# Designing a nanobody against a cyanobacterial Lipo-like protein

This site on the Lipo-like protein from Cyanophyceae poses a problem of mixed chemistry. Hydrophobic side chains lie among charged ones, so a binder must cover greasy patches without stranding charges away from water.

Target: MNSASATVTGTVSYLQRIAMPPDATLEVRLLDVSRQDAPAEVLASETISFGGRQVPIPFALTYNPDKIQENHTYTVDARILVDGKLRFISDTVNQVITRDNPTTIEIIVKPVK

Starting nanobody: QVQLVESGGGSAQPGGSLRLSCAVSGSDTEIREVGWFRQAPGKQRELVARIRVATGSINYADSVKGRFTISRDNGWNTVYLQSNSLKPEDSAVYYCNVISLNVEYWEFRAYWGQGTQVTVSS

A model of the two together, with the target as the first chain:
């Protein structure tokens, strides 16, 4: 039995003029952040090596649209790791899917302190 | 751990005003978004207003635009909802909501208050 699927797509960038080594990784997740006092549920995730590319890096997160609850808040977050060490992270809630939010987005990540 | 306590609910006549407050405490994690939701009997909880902490950008539900104003103090210890030109359709339990991120564990959490009742006479 085939299940339905849909995607959230977009790009991840940062504003600093910093080149990433090829083995830097971008991690992107689609989350449901609606449950009281519990960790957000991960609906989809993708890990992408830079591989010689530089920002903007495209991503695609596949999810089951039948599991979307219209009164829930869904977000995409992202982080960049170099040598396993966190270097950049998204600093806002990038809402998608519900409440007229898009399914194609551009995410700007910020350096960690 | 974030704790939220709403206040300022009550009864109003149509055209009246109420100011809701949400005390925010216990934030060992980074607050990313604050907002107000409401739930009327027999309906699902709906967004009323939110502020994205990083940018300060604000969004309102279409049903309250021009009538409600979300705000906060400088330290994000209190979030407010100034609710003007109230209508019977605004009657609901109003909930404060915070979305936080623990950067060390890469963990988002949503926190909700217990709610405060707003009743606008018909």
């Amino acid at each position: 039995m085939n299940s339905a699927s849909a995607t959230v797509t977009g790009t991840v960038s940062y504003l600093q003029r910093i080149a990433m080594p090829p083995d830097a990784t971008l991690e992107v997740r689609l989350l449901d952040v609606s449950r009281q006092d519990a960790p957000a549920e991960v609906l989809a995730s993708e890990t992408i090596s830079f591989g010689g590319r530089q920002v903007p890096i495209p991503f695609a997160l596949t999810y089951n649209p039948d599991k979307i609850q219209e009164n829930h808040t869904y977000t995409v977050d992202a982080r960049i790791l170099v040598d396993g060490k966190l270097r950049f992270i998204s600093d806002t809630v990038n809402q998608v899917i519900t409440r007229d939010n898009p399914t194609t987005i551009e995410i700007i990540v910020k350096p960690v302190k | 751990q974030v704790q939220l306590v709403e206040s300022g609910g009550g009864s109003a006549q149509p055209g009246g005003s109420l100011r809701l407050s949400c005390a925010v405490s216990g934030s060992d994690t980074e607050i990313r978004e604050v907002g107000w939701f409401r739930q009327a009997p027999g309906k699902q909880r709906e967004l009323v207003a939110r502020i994205r902490v990083a940018t300060g950008s604000i969004n309102y539900a279409d049903s309250v635009k021009g009538r409600f104003t979300i705000s906060r103090d400088n330290g994000w210890n209190t979030v407010y909802l100034q609710s003007n030109s109230l209508k019977p359709e605004d009657s609901a339990v109003y909930y404060c909501n915070v979305i936080s991120l623990n950067v060390e564990y890469w963990e988002f959490r949503a926190y909700w208050g217990q709610g405060t009742q707003v009743t606008v006479s018909s």

Numbering is sequential along each chain, not by antibody convention. The nanobody's CDR3 loop lies across the target's strands and its Val33–Ala40 loop, while CDR1 and CDR2 meet target Asp91–Gln95. All structures and binding outcomes here are computed, not measured. Each step mutates the parent, meaning the best design so far.

Step 1. Arg50Lys changes a CDR2 residue resting against target Gln95, and Tyr111Asp a CDR3 residue grazing target Asp37. With both installed, the nanobody is predicted to be a far inferior binder. No reliable pose emerges. Asp111 might repel Asp37, but the two effects cannot be separated.

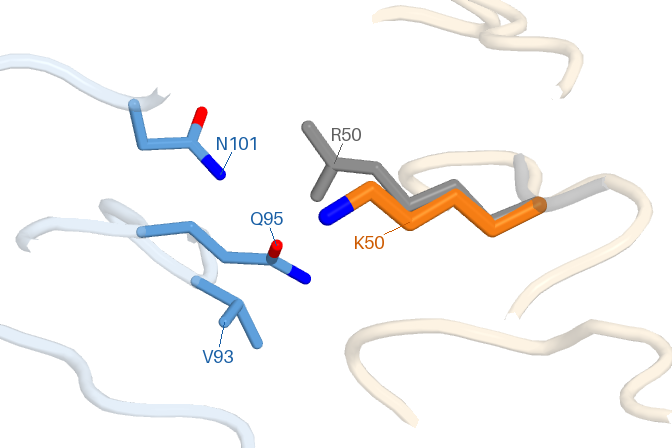
Arg50Lys, overlaid on the parent's pose, with the old side chain gray, the new one orange, and target Val93, Gln95 and Asn101 blue. In every panel, a dashed line is a polar contact in that particular model; a bond that most other predictions lack is treated as absent in the text.

Step 2. Trp106Asn replaces a CDR3 residue touching target Glu27, Arg29, Asp77, Ala78, Arg79 and Ile89, with hydrogen bonds to Arg29 and Asp77. Relative to the parent, predicted binding deteriorates sharply. The variant cannot be placed reliably; asparagine is probably too small to cover these strands.

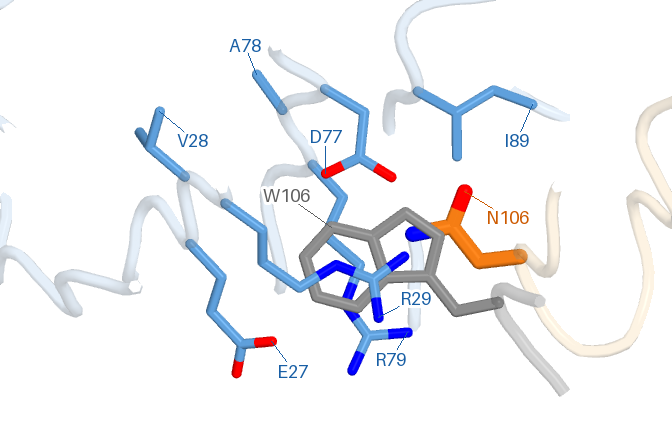
Trp106Asn with target Glu27, Arg29, Asp77, Arg79 and Ile89.

Step 3. Phe108Gly changes a CDR3 residue that contacts target Leu31, Val33 and Asp77 and pairs backbones with Ala40. Computed affinity is greatly decreased. The pose is uncertain, but glycine likely leaves a cavity and loosens the loop.

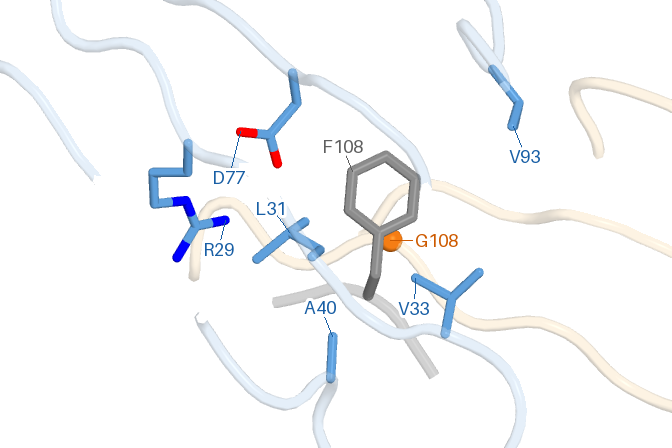
Phe108Gly with target Leu31, Val33, Ala40 and Asp77.

Step 4. Glu107Arg and Arg109Lys alter two CDR3 residues touching target Pro39; Arg109 also meets target Ala38 and hydrogen-bonds to the Asp37 backbone. The pair is expected to make a much poorer binder. Without a dependable pose, neither mutation can be singled out.

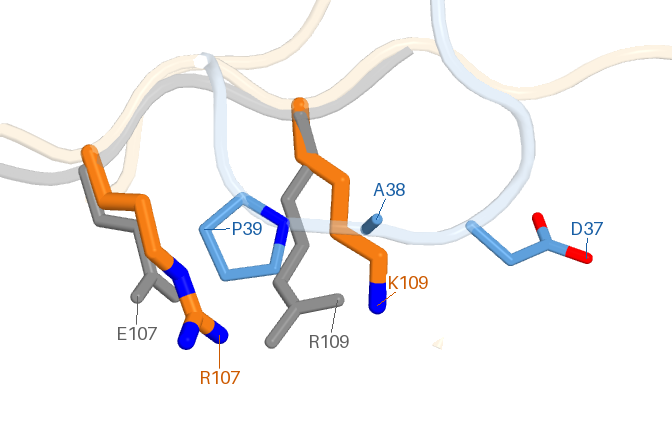
Glu107Arg and Arg109Lys, overlaid on the parent's pose, with target Asp37, Ala38 and Pro39.

Step 5. Ala54Asn enlarges a CDR2 residue lying against target Asp91. Modelled binding persists essentially unchanged, and the parent stays. Asn54 hydrogen-bonds to both the side chain and backbone of Asp91, perhaps only repaying the cost of displacing water.

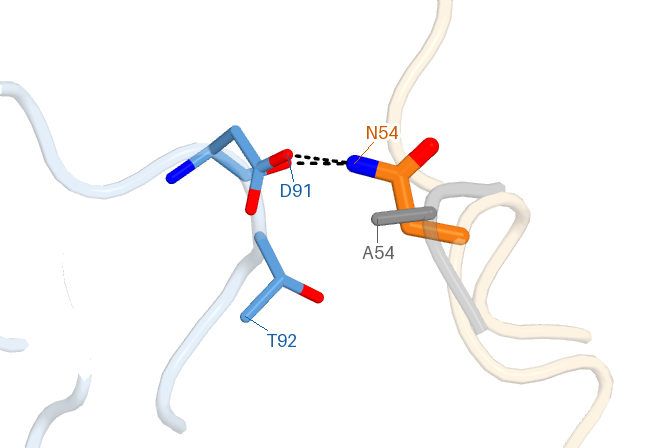
Ala54Asn with target Asp91 and Thr92.

Step 6. Leu101Arg puts a charge where CDR3 brushes target Ile89 and Ser90. Predicted affinity falls steeply. No trustworthy pose results, and such light contacts do not explain the loss; leucine may help shape the loop.

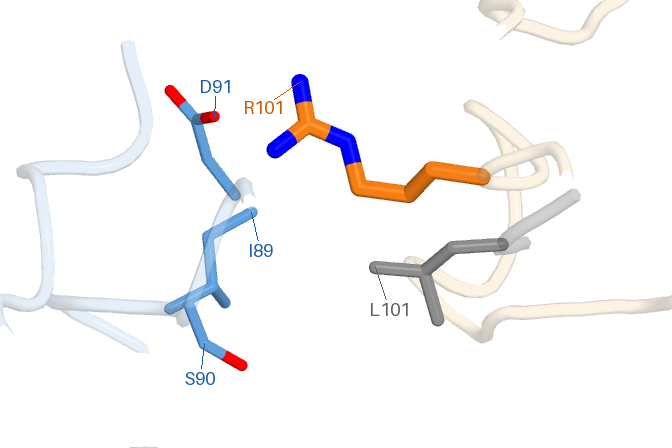
Leu101Arg with target Ile89, Ser90 and Asp91.

Step 7. Tyr111Thr replaces the CDR3 ring that grazes target Asp37. With threonine installed, the binder is predicted to be far inferior. Thr111 grazes Asp37 too, so the contacts offer no explanation. The ring may support the nanobody's own structure.

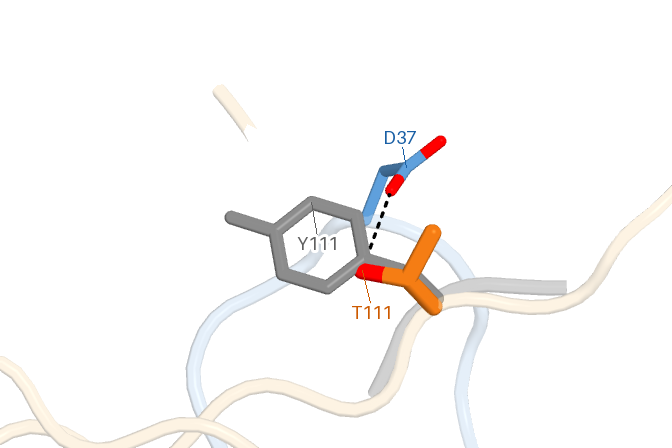
Tyr111Thr with target Asp37.

Step 8. Arg109Leu and Tyr111Gly change two CDR3 side chains beside target Asp37–Pro39. Computed binding deteriorates severely. The new contacts are uncertain. Losing tyrosine could suffice, as step 7 suggests, though leucine may contribute.

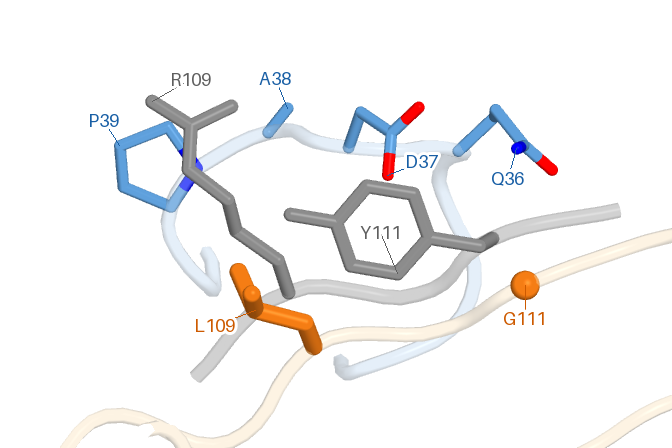
Arg109Leu and Tyr111Gly with target Gln36 through Pro39.

Step 9. Glu33Met removes a CDR1 charge that touches target Val93 and hydrogen-bonds to Gln95. Predicted affinity is increased, and this variant becomes the parent. Met33 lies against both residues, while binder Arg50 leaves Gln95 to hydrogen-bond with target Thr73, near target Arg99. A nonpolar side chain probably suits the valine better than a carboxylate does.

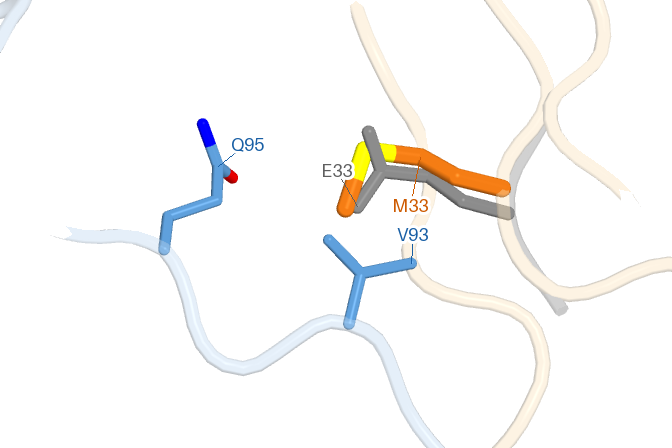
Glu33Met with target Val93 and Gln95.

Step 10. Arg32Lys changes a CDR1 residue that leans on target Asp91 and hydrogen-bonds to its backbone. The result is predicted to be a superior binder and is carried forward. Lys32 keeps the hydrogen bond, and binder Ile99, Leu101 and Phe108 gain contacts with target Thr73, Asp91 and Val93, respectively. The slimmer cation may let CDR3 settle closer.

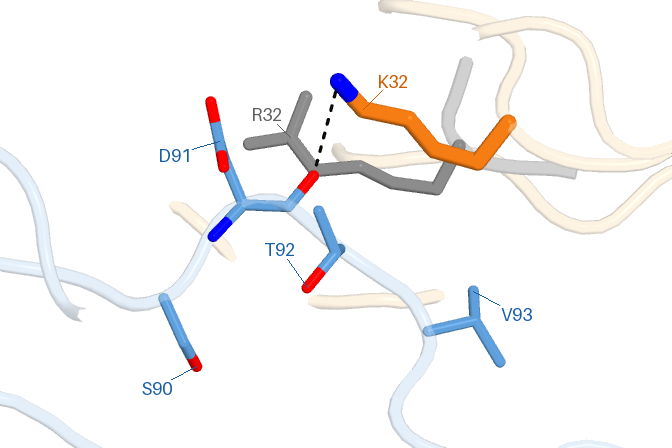
Arg32Lys with target Ser90 through Val93.

Step 11. Ile99Phe enlarges a CDR3 residue touching target Val33 and Thr73; Ala110Gln enlarges another that touches target Ser34 and pairs backbones with Asp37. Modelled binding deteriorates greatly. Yet Phe99 adds target Val93, and Gln110 hydrogen-bonds to the Val33 backbone. Framework contacts with target Asn71 disappear, so the combined bulk may shift the nanobody.

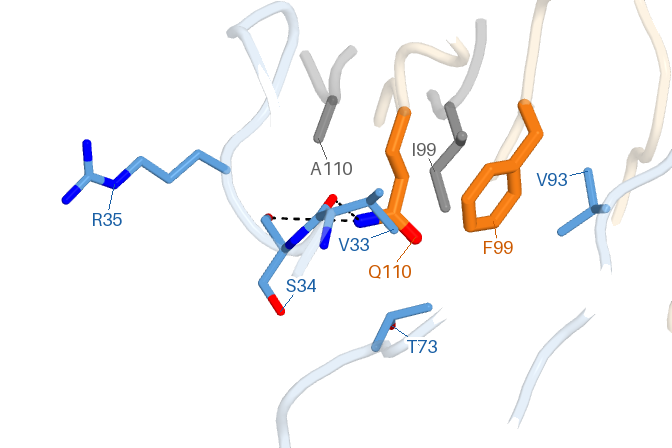
Ile99Phe and Ala110Gln with target Val33, Ser34, Thr73 and Val93.

Step 12. Ala110Lys swaps the methyl group beside target Ser34 for a long cation. Expected affinity is much decreased. No credible pose is found; there may be too little room where the two backbones meet.

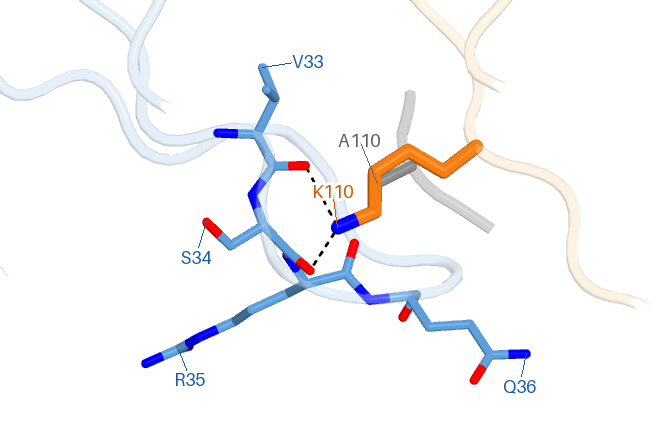
Ala110Lys with target Val33 through Gln36.

Step 13. Arg52Glu reverses a CDR2 charge that hydrogen-bonds to target Gln95 and the Val93 backbone. The prediction is a roughly equivalent binder, so the parent stays. Glu52 still bonds to that backbone and touches target Thr92, but loses Gln95. Gains and losses apparently balance.

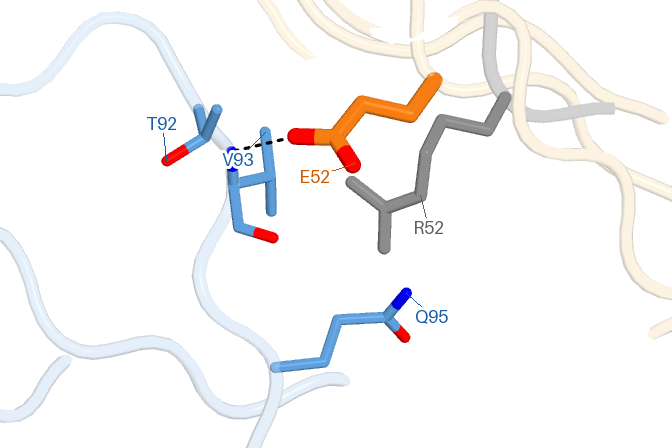
Arg52Glu with target Thr92, Val93 and Gln95.

Step 14. Ala110Trp puts a large ring at the CDR3 position touching target Ser34. Predicted binding worsens drastically. The pose is unresolved, but crowding would fit the results for glutamine, lysine and tryptophan alike.

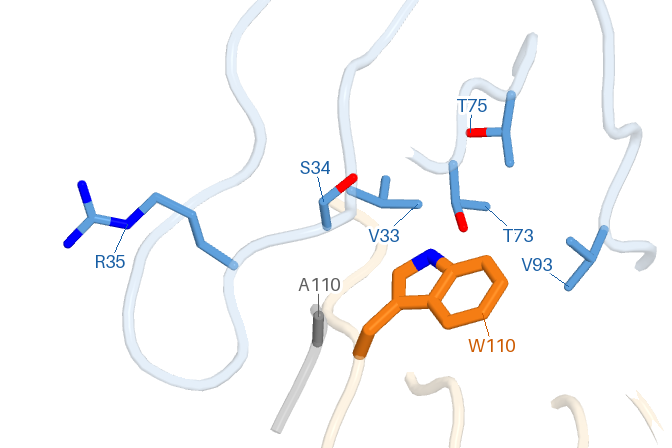
Ala110Trp with target Val33, Ser34, Thr73 and Val93.

Step 15. Arg109Tyr replaces the CDR3 cation lying along target Ala38 and Pro39. Computed affinity about matches that of the parent, which is retained. Tyr109 covers the same residues, suggesting that surface coverage matters more than charge here.

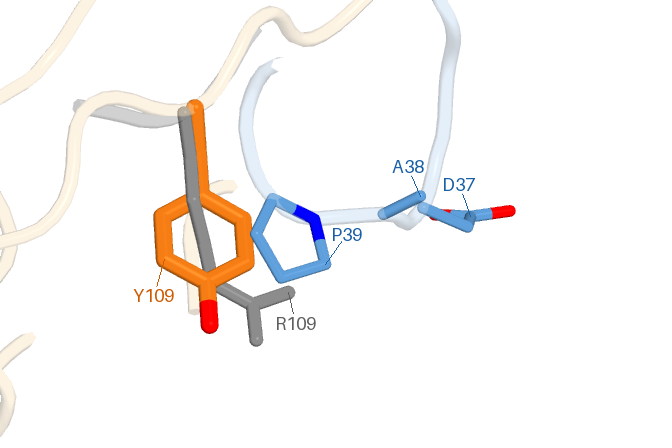
Arg109Tyr with target Asp37, Ala38 and Pro39.

Step 16. Arg52Glu is paired with Phe108Arg. In the parent, Arg52 bonds to target Val93 and Gln95, while Phe108 touches target Asp77, Thr92 and Val93 and pairs backbones with Ala40. Predicted binding improves, and both mutations are carried forward. Glu52 repeats its step 13 contacts. Arg108 keeps the Ala40 pairing, lies against target Leu31 and Val33, forms a salt bridge with Asp77 and hydrogen-bonds to the Thr92 backbone. Since Arg52Glu alone is about neutral, Arg108 probably supplies the gain: its hydrocarbon stem fills space while its tip satisfies the acid.

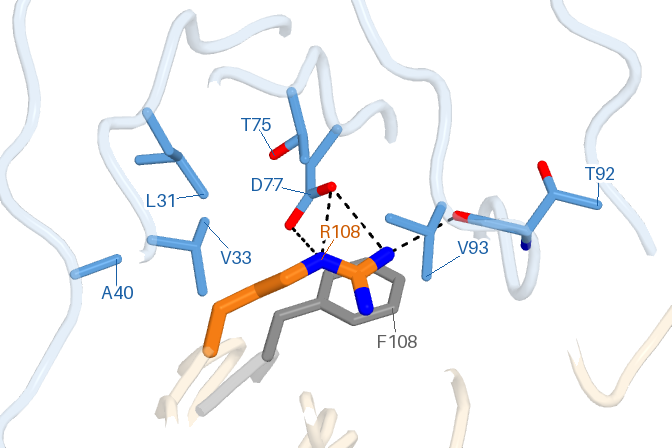
Phe108Arg with target Leu31, Val33, Ala40, Asp77 and Thr92.

Step 17. Arg50Tyr replaces a residue bonded to target Thr73 and Gln95, and Arg108Glu reverses the charge facing target Asp77. Modelled affinity is decreased. Tyr50 keeps the Gln95 bond but loses Thr73, and Glu108 sets one carboxylate beside another. Repulsion is a likely cause, though neither mutation is isolated.

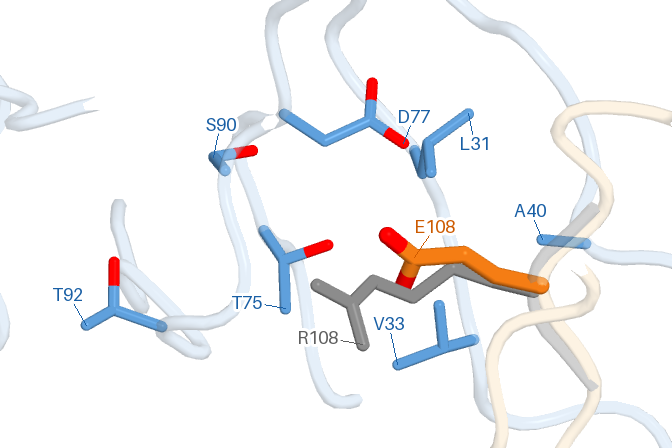
Arg108Glu with target Leu31, Ala40 and Asp77.

Step 18. Glu107Gly removes the CDR3 side chain resting on target Pro39. The nanobody is predicted to become a far weaker binder. Gly107 loses Pro39 and only skims target Arg29 and Asp77. Added flexibility between binder Trp106 and Arg108 may compound the lost contact.

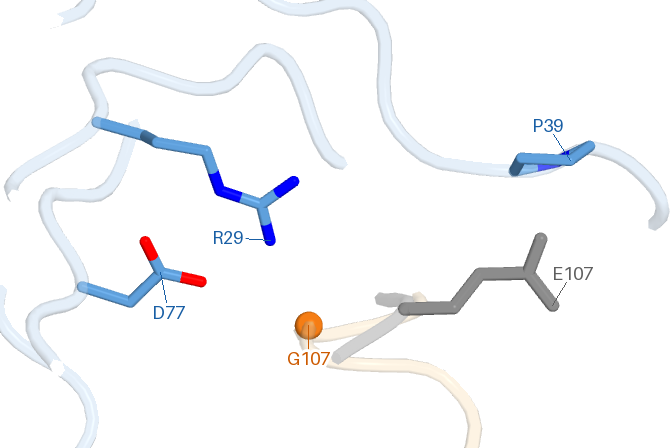
Glu107Gly with target Arg29, Pro39 and Asp77.

The best design comes from step 16. It carries Arg32Lys, Glu33Met, Arg52Glu and Phe108Arg, has a confidently modelled interface, and is predicted to bind far better than the start.

Final nanobody: QVQLVESGGGSAQPGGSLRLSCAVSGSDTEIKMVGWFRQAPGKQRELVARIEVATGSINYADSVKGRFTISRDNGWNTVYLQSNSLKPEDSAVYYCNVISLNVEYWERRAYWGQGTQVTVSS

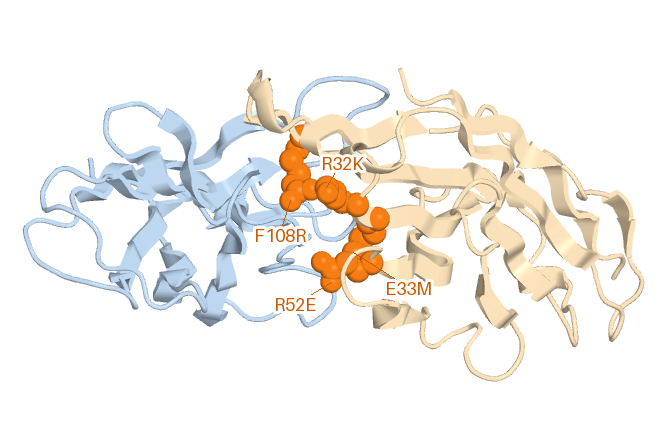
The final complex, with the target pale blue, the binder pale orange and the mutated side chains as orange spheres.

The predictions favor an interface carried by CDR3. Binder Trp106 spreads across the target's strands, and position 108 needs a large side chain, preferably arginine, to cover target Leu31 and Val33 and pair with Asp77. Backbone hydrogen bonds run alongside, with a small alanine favored at binder position 110. In CDR1, nonpolar Met33 suits target Val93, and lysine is preferred to arginine at 32. Binder positions 52, 54 and 109 tolerate glutamate, asparagine and tyrosine, respectively.

The predictions disfavor shrinking binder Trp106, glycine at 107 or 108, bulk at 110 and probably an acid at 108. They also favor keeping binder Leu101 and Tyr111, however slight their contacts with the target appear.